Editing a minibinder against a rhodanese-like protein

The target is a rhodanese-like domain-containing protein from a Rhodospirillaceae bacterium.

Target sequence: MATLSNKKNITVQAVDVHRAKMLLEAGEAVLIDVREDIEYEDEYIPGAAHYPLSTFDSFRPEGDSGKIGIFHCRSGRRTAENFARFLETGYREVVHMDGGIVDWLIAGYPVRGEDDGEATPDLPARPAGSEAA

Starting binder, 93 residues: PPPPPPPPDEEAERYLREEAEYDERAREYVEENPEEFEAAFAKHLSLYLEINGLDESEFNSFREERFRRAFRYHFFDGGDRFEDAFFRILRRR

A model of the two together, with the target as the first chain:
């Protein structure tokens, strides 16, 4: 007979940046940046939805039950430490991106910097139902 | 009853302070190993440029600074296997 585990048995589920890239390109996942505003304004992964950890409990994404939620921070430390908070978002699966935006840059994947002199100031797209209330 | 959570500004400041403290420790580690860091960095920057088909003259200071910061993190945190982990990230292209 299986018994329920306590909270210390929650296993952090991880993907690396290459697996995250594949899932996003396939349309199977949504990327969520949980870094604070000043970090996001400095640089970010295009297409990521932005929900800072400091306000996450008040303003969380409305998860798409058909998609994987991939949560990332700078290096993966904050998302690993806070993984349990992502489980209540409503995605079909929740994983964090190990290595964060640091490894994403090393892999040569696109980032947008603070150089807003580029031609397009469009806001990143948000998942359906994720609008801040 | 449990205490209320800290205001969002205080939680944000805590996360940012923790990230800054980690960055400072990484910088201190490099300062203690400067010749080893610069040799490893030069090697891996060359690999990065080659794998991505970039000319060094086309590699702007914005991207170089971020790459250097990212490499410092791996150098500090990766132990004696940091090059294998770093190369695996590079090689996926």
């Amino acid at each position: 007979m299986a018994t329920l585990s306590n909270k210390k048995n929650i296993t952090v589920q991880a993907v690396d940046v290459h697996r995250a890239k594949m899932l996003l390109e396939a349309g199977e996942a949504v990327l969520i940046d949980v870094r604070e505003d000043i970090e996001y304004e400095d640089e970010y992964i295009p297409g990521a939805a932005h929900y800072p950890l400091s306000t996450f409990d008040s303003f969380r994404p409305e998860g798409d039950s058909g998609k994987i939620g991939i949560f990332h921070c700078r290096s993966g430390r904050r998302t690993a430490e806070n993984f349990a908070r992502f489980l209540e978002t409503g995605y079909r699966e929740v994983v964090h991106m190990d290595g964060g935006i640091v490894d994403w840059l090393i892999a040569g994947y696109p980032v947008r910097g603070e150089d807003d002199g580029e031609a397009t100031p469009d806001l990143p797209a948000r998942p359906a139902g994720s609008e801040a209330a | 009853p449990p205490p209320p959570p800290p205001p969002p500004d205080e939680e944000a400041e805590r996360y940012l302070r923790e990230e800054a403290e980690y960055d400072e420790r990484a910088r201190e580690y490099v300062e203690e190993n400067p010749e080893e860091f610069e040799a490893a960095f030069a090697k891996h920057l060359s690999l990065y440029l080659e794998i991505n088909g970039l000319d060094e003259s086309e590699f702007n200071s914005f991207r170089e600074e971020r790459f250097r910061r990212a490499f410092r993190y791996h150098f500090f945190d990766g132990g004696d296997r940091f090059e294998d982990a770093f190369f695996r990230i590079l090689r996926r292209r």

All the structures and binding effects described here are computed, not measured.

Is the Y22F, Y48F mutant a stronger binder than the starting design? Prediction: yes, much stronger. Both edits remove a tyrosine hydroxyl. In helix 1, Tyr22 rested against the target's Arg77, whereas Phe22 only grazes Arg74. In helix 2, Phe48 keeps the old contact with the target's Ile106 and adds Gly108, a nonpolar patch that plausibly suits a plain ring. The target's Arg77 also trades a salt bridge with the binder's Asp77 for one with Glu19. Neither edit can take sole credit. Both carry forward into the parent sequence, the best design so far, on which each new mutant is built.

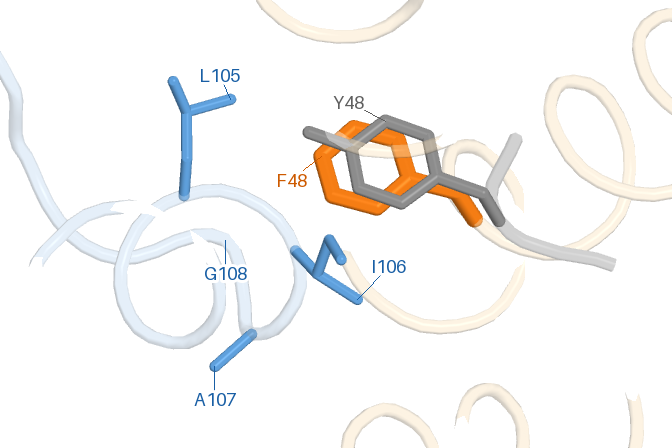
Y48F beside the target's Leu105, Ile106, Ala107 and Gly108, with the old side chain gray, the new one orange and target residues blue. The close-ups each come from a single predicted structure, whose polar contacts are dashed; the description keeps to bonds found in a majority of the models.

Will the target be bound less tightly after Y15F and D23F? Prediction: yes, far less tightly. In helix 1, Tyr15 lay against the target's Glu36, Leu53 and Arg78, while Phe15 meets Arg77 and Arg78. Phe23 cannot make the salt bridge that Asp23 formed with the target's Arg74. The binder shifts, and its Glu11 and Ala12 lose their contacts too. This charged surface seems to need polar partners, and the parent sequence stays.

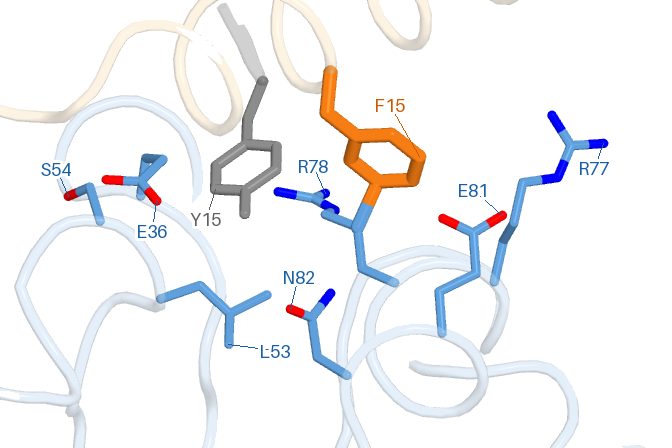
Y15F among target residues including Glu36, Leu53, Arg77 and Arg78.

If we swap in A12Y and E19Y, does the binder hold the target any differently? Prediction: yes, it loses much of its hold. No reliable bound arrangement emerges, so any explanation rests on the parent sequence. There, Ala12 sits against the target's Glu36, and Glu19 forms salt bridges with Arg74, Arg77 and Arg78. Tyrosine may crowd the first site, and it brings no negative charge to the second.

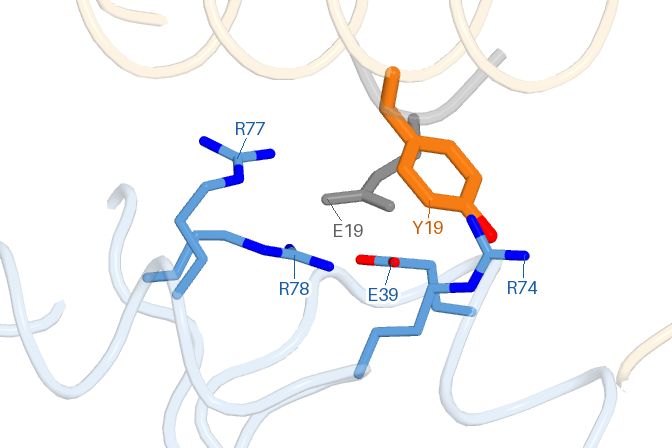
E19Y laid onto the parent's pose, near the target's Glu39, Arg74, Arg77 and Arg78.

Suppose a colleague expects the A12T, A70D mutant to bind more poorly than the parent sequence. Does the modelling agree? Prediction: yes, it binds far more poorly, with no dependable pose. Threonine adds a branched side chain where Ala12 met the target's Glu36. In helix 3, Ala70 lay against the target's Ile106, and burying an aspartate beside that hydrocarbon is probably costly. Either edit could be responsible.

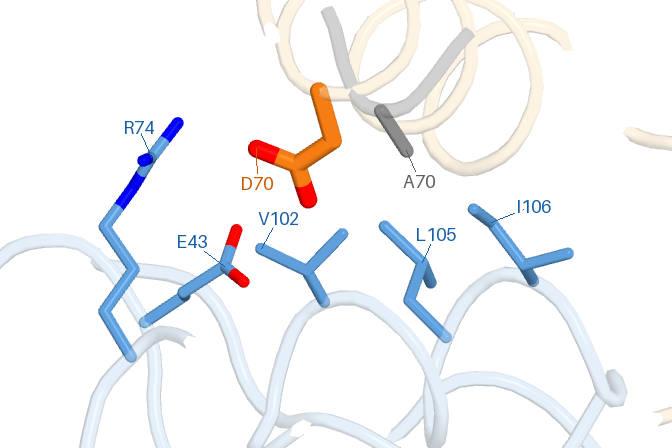
A70D near the target's Glu43, Arg74, Val102, Leu105 and Ile106.

Does the E11K, E19K mutant show enhanced affinity over the parent sequence? Prediction: no, greatly diminished. The binder's Glu11 touched the target's Ser54 and paired with Arg85, while Glu19 faced the cluster of Arg74, Arg77 and Arg78. Lysines reverse both charges, probably turning attraction into repulsion, though the mutant's placement is too uncertain to show this directly.

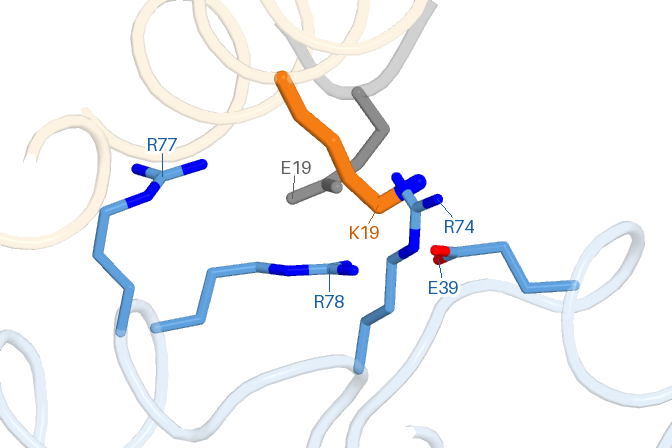
E19K superposed on the parent's pose, with the target's Glu39, Arg74, Arg77 and Arg78.

Would F62Y and R88W hurt the binder's grip? Prediction: yes, they would weaken it greatly. In helix 3, Phe62 rested on the target's Asp115, but Tyr62 finds no lasting partner. In helix 4, Arg88 only brushed the target's His18, and Trp88 lies against Val17, His18 and Asp103. Meanwhile, the binder's Phe86 leaves Ile106, Ile89 loses its backbone hydrogen bond to His18, and Arg69 loses its salt bridge to Asp42. The bulky tryptophan may make its contacts at its neighbours' expense.

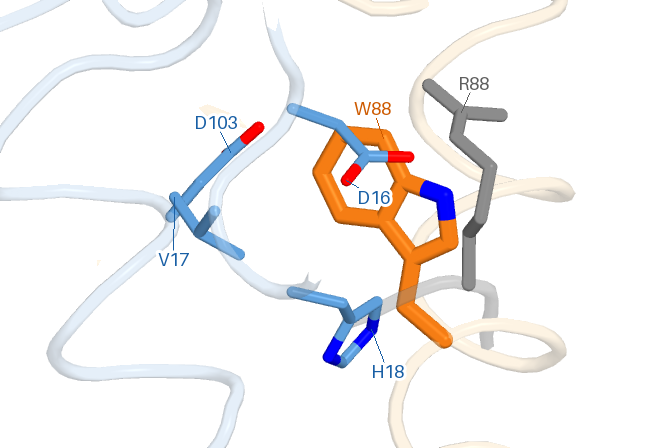
R88W by the target's Asp16, Val17, His18 and Asp103, with the old binder laid onto the new pose.

Is the E11D, E19M mutant a stronger binder? Prediction: no, it is weaker. Asp11 keeps the negative charge but loses Glu11's contacts with the target's Ser54 and Arg85, perhaps because it is shorter. Met19 lies against the target's Glu39 and Arg74 but cannot replace the salt bridges of Glu19. The binder moves, taking Tyr15 off the target's Glu36 and Leu53, and Phe48 off Ile106.

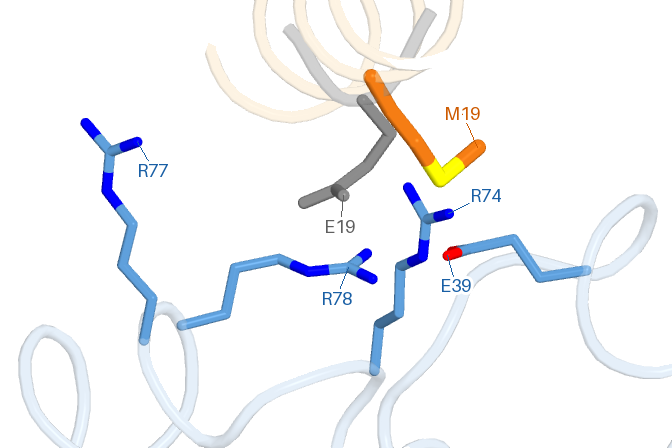
E19M with the target's Glu39, Arg74, Arg77 and Arg78.

Will the target be bound less tightly after L16R and E19L? Prediction: yes, much less tightly, and no credible pose is found. The binder's Leu16 nestled against the target's Glu36, Ile38 and Glu39. Arginine might seem a good match for those acids, but it gives up leucine's compact fit against Ile38. Leu19 also leaves the target's arginine cluster without its acidic partner, so the effect of Arg16 alone is unknown.

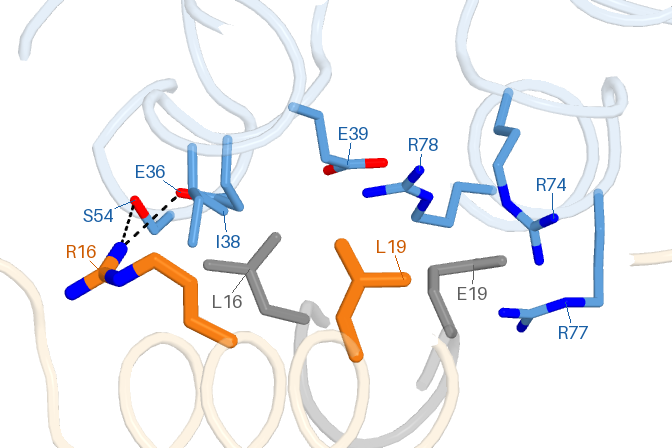
L16R and E19L near the target's Glu36, Ile38, Glu39, Arg74, Arg77 and Arg78.

With E19K and F86Y swapped in, does the binder's hold change? Prediction: yes, it is far looser, and the bound position is unresolved. Lys19 again puts a positive charge where glutamate paired with the target's arginines. In helix 4, Tyr86 adds a hydroxyl to a ring that rested on the target's Ile106. Both mutants containing E19K fare poorly, which makes it the likelier cause, without clearing F86Y.

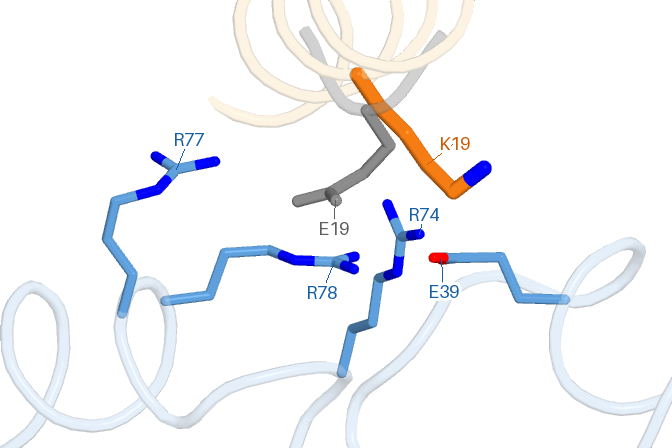
E19K placed on the parent's pose, beside the target's Glu39, Arg74, Arg77 and Arg78.

Is it true that the A12V, F67Y mutant binds more poorly than the parent sequence? Prediction: yes, far more poorly. Val12 keeps alanine's contact with the target's Glu36 and adds Ser54. In helix 3, Phe67 touched the target's Leu105, while Tyr67 touches Ile106. These contacts do not explain so large a drop. Still, tyrosine, threonine and valine at position 12 all appear in poorly faring mutants, hinting that room there is limited.

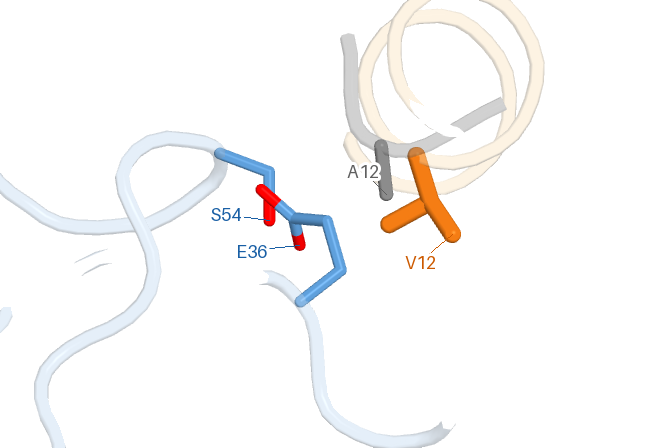
A12V next to the target's Glu36 and Ser54.

Do F48L and F62H enhance affinity over the parent sequence? Prediction: no, they diminish it. The binder's Phe48 spanned the target's Ile106 and Gly108, but the smaller Leu48 meets only Ala107. His62 keeps the contact that Phe62 made with the target's Asp115. The visible change is at position 48, suggesting that a broad ring covers this patch better than leucine, although the histidine may also contribute.

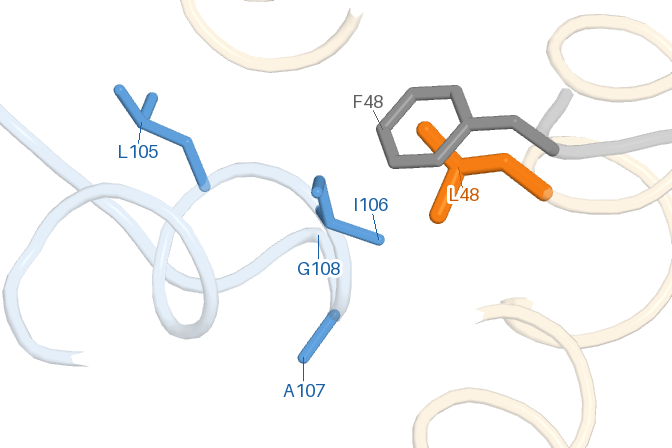
F48L alongside the target's Leu105, Ile106, Ala107 and Gly108.

Would F48R and N52S hurt the binder's grip? Prediction: yes, severely. Arg48 reaches the target's Ala107 and Gly108 but gives up Ile106, and it brings a charge to a largely nonpolar spot. Also in helix 2, Asn52 skimmed Ala107 and Gly108, while Ser52 makes no steady contact. The binder's Arg92 comes off the target's His18 as well. As with leucine, losing the ring's contact with Ile106 is a plausible cause.

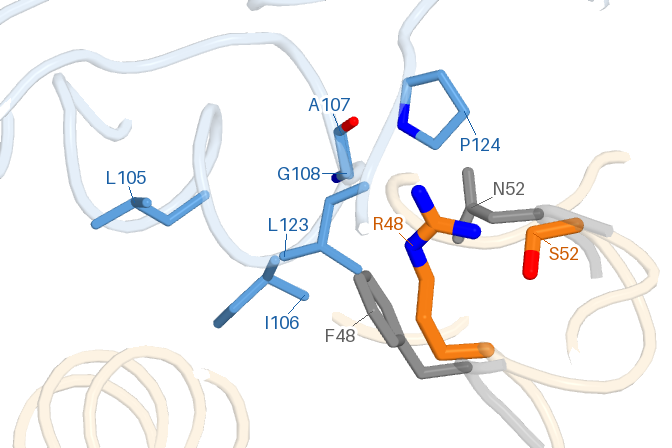
F48R and N52S with the target's Leu105, Ile106, Ala107, Gly108, Leu123 and Pro124.

Is the E19D, Y73H mutant a stronger binder? Prediction: no, a weaker one. Asp19 still pairs with the target's Arg77 and Arg78, but it loses Arg74 and sits near the like-charged Glu39. In helix 3, His73 keeps Tyr73's contact with the target's Val102 but not Ser75. The pose shifts, bringing the binder's Arg14 close to the target's Arg77. Side-chain length may matter at position 19 as well as charge.

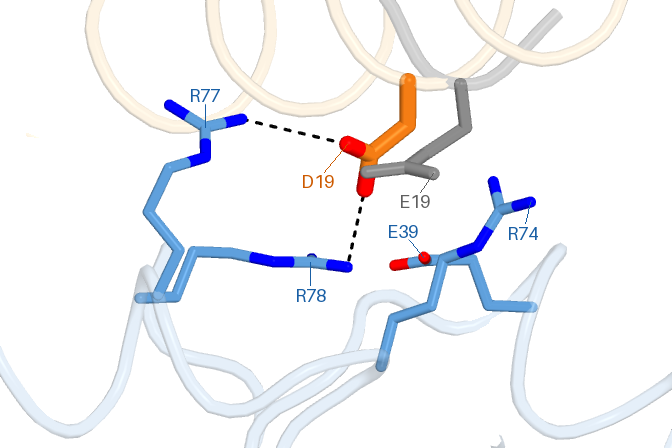
E19D amid the target's Glu39, Arg74, Arg77 and Arg78.

Will the target be bound less tightly after L54I and R93K? Prediction: no, more tightly. At binder position 54, in a loop, neither leucine nor isoleucine makes steady contact. At the chain's end, Arg93 only grazed the target's His18, whereas Lys93 lies against Ala107 and hydrogen bonds to its backbone. That new anchor may explain the gain, even as the binder's His74 lets go of the target's Asp103 and Ile106, but an indirect effect of Ile54 is possible. Both edits join the parent sequence.

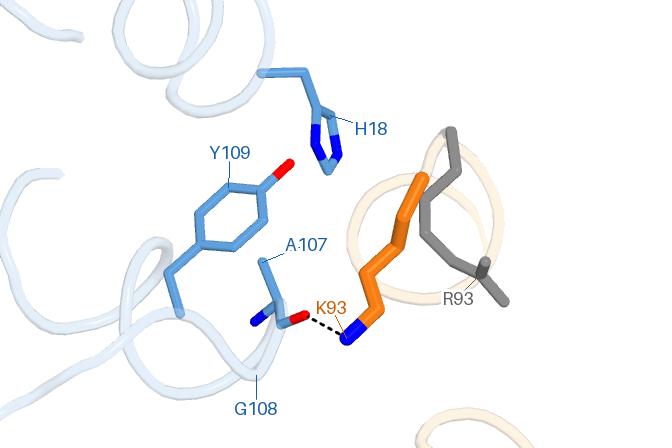
R93K near the target's His18, Ala107, Gly108 and Tyr109.

If we swap in E50K and Y73E, does the binder hold on any differently? Prediction: yes, far more weakly. Position 50, in helix 2, has no steady target contact before or after. In the current parent sequence, Tyr73 lies against the target's Arg74, Ser75 and Val102 and hydrogen bonds to Ser75. Glu73 trades this for a salt bridge with Arg74. The binder shifts, and its Arg69 loses the target's Asp42 and Glu43. The new charge pair seems a poor substitute for the ring.

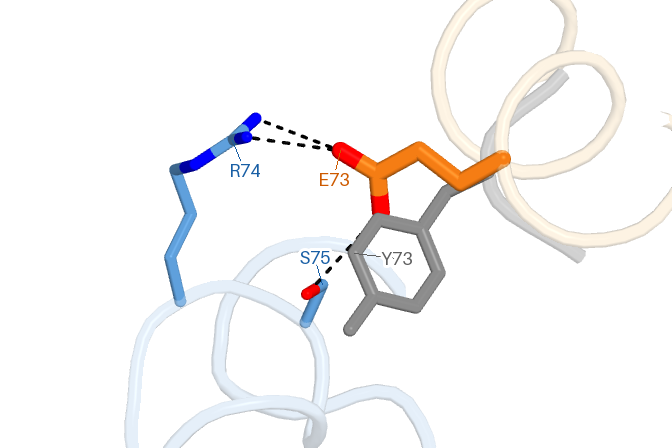
Y73E by the target's Arg74 and Ser75, with the old binder superposed on the new pose.

A colleague suspects that the R63N, Y73E mutant binds more poorly than the parent sequence. Does it? Prediction: yes, it is weaker. In helix 3, Asn63 touches the target's Leu123, where Arg63 had no steady partner. Glu73 again pairs with the target's Arg74, while the binder's Glu19 and Asp23 lose their salt bridges to that same arginine. The added acid may simply compete for an occupied partner, while sacrificing tyrosine's contacts with Ser75 and Val102.

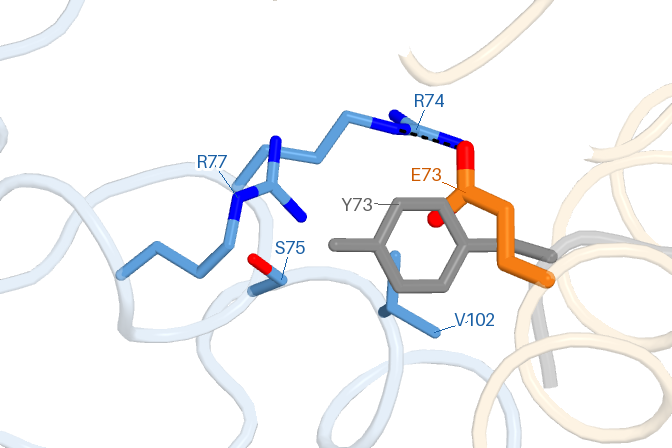
Y73E with the target's Arg74, Ser75, Arg77 and Val102.

Does the P5G, R92N mutant show enhanced affinity over the parent sequence? Prediction: no, it is comparable. Position 5, in the binder's opening loop, makes no lasting target contact either way. In helix 4, Asn92 keeps Arg92's contact with the target's His18 but loses the salt bridge to Asp16, which suggests that this bridge adds little. The edits are not carried forward.

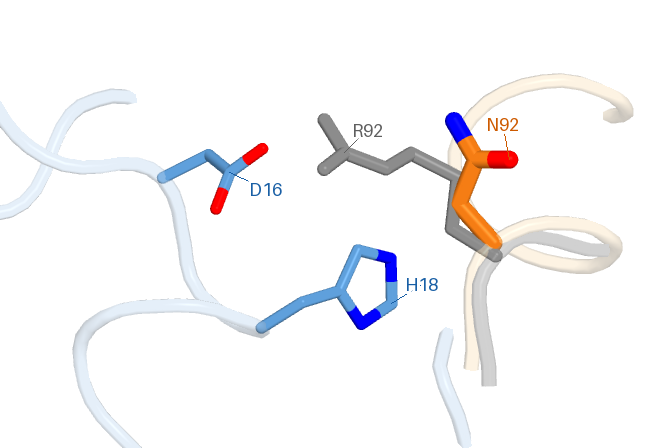
R92N beside the target's Asp16 and His18.

The best design overall carries Y22F, Y48F, L54I and R93K. It is predicted to bind far better than the starting design, with a confidently modelled interface.

Final sequence: PPPPPPPPDEEAERYLREEAEFDERAREYVEENPEEFEAAFAKHLSLFLEINGIDESEFNSFREERFRRAFRYHFFDGGDRFEDAFFRILRRK

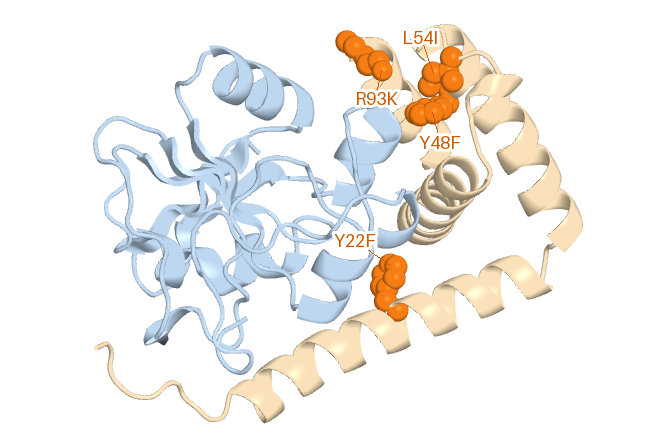
The final complex, with the target pale blue, the binder pale orange and side chains that differ from the start as orange spheres.

What does this target want from a binder? Edits came in pairs, so lessons about single positions are inferences. Along helix 1, the predictions favor acids facing the target's arginines: Glu11 for Arg85, Asp23 for Arg74, and above all Glu19 for Arg74 and Arg78. Every mutant replacing Glu19 is predicted to be weaker, even with aspartate. Between these acids, they favor a small Ala12 against the target's Glu36, Tyr15 with its hydrogen bond to Arg85, and Leu16 against Ile38.

Around the target's Leu105, Ile106 and Ala107, the predictions favor nonpolar side chains, supplied by Phe48, Phe67, Ala70, Phe86 and Ile89. Nearby, the binder's Arg66 and Arg69 meet the acidic patch around the target's Glu43, Phe62 rests on Asp115, Tyr73 covers Ser75 and Val102, and Lys93 reaches the backbone of Ala107. The changes to avoid, by these predictions, are removing or reversing the helix 1 charges, enlarging Ala12, putting charge beside the target's Ile106, and giving up the rings of Phe48 or Tyr73.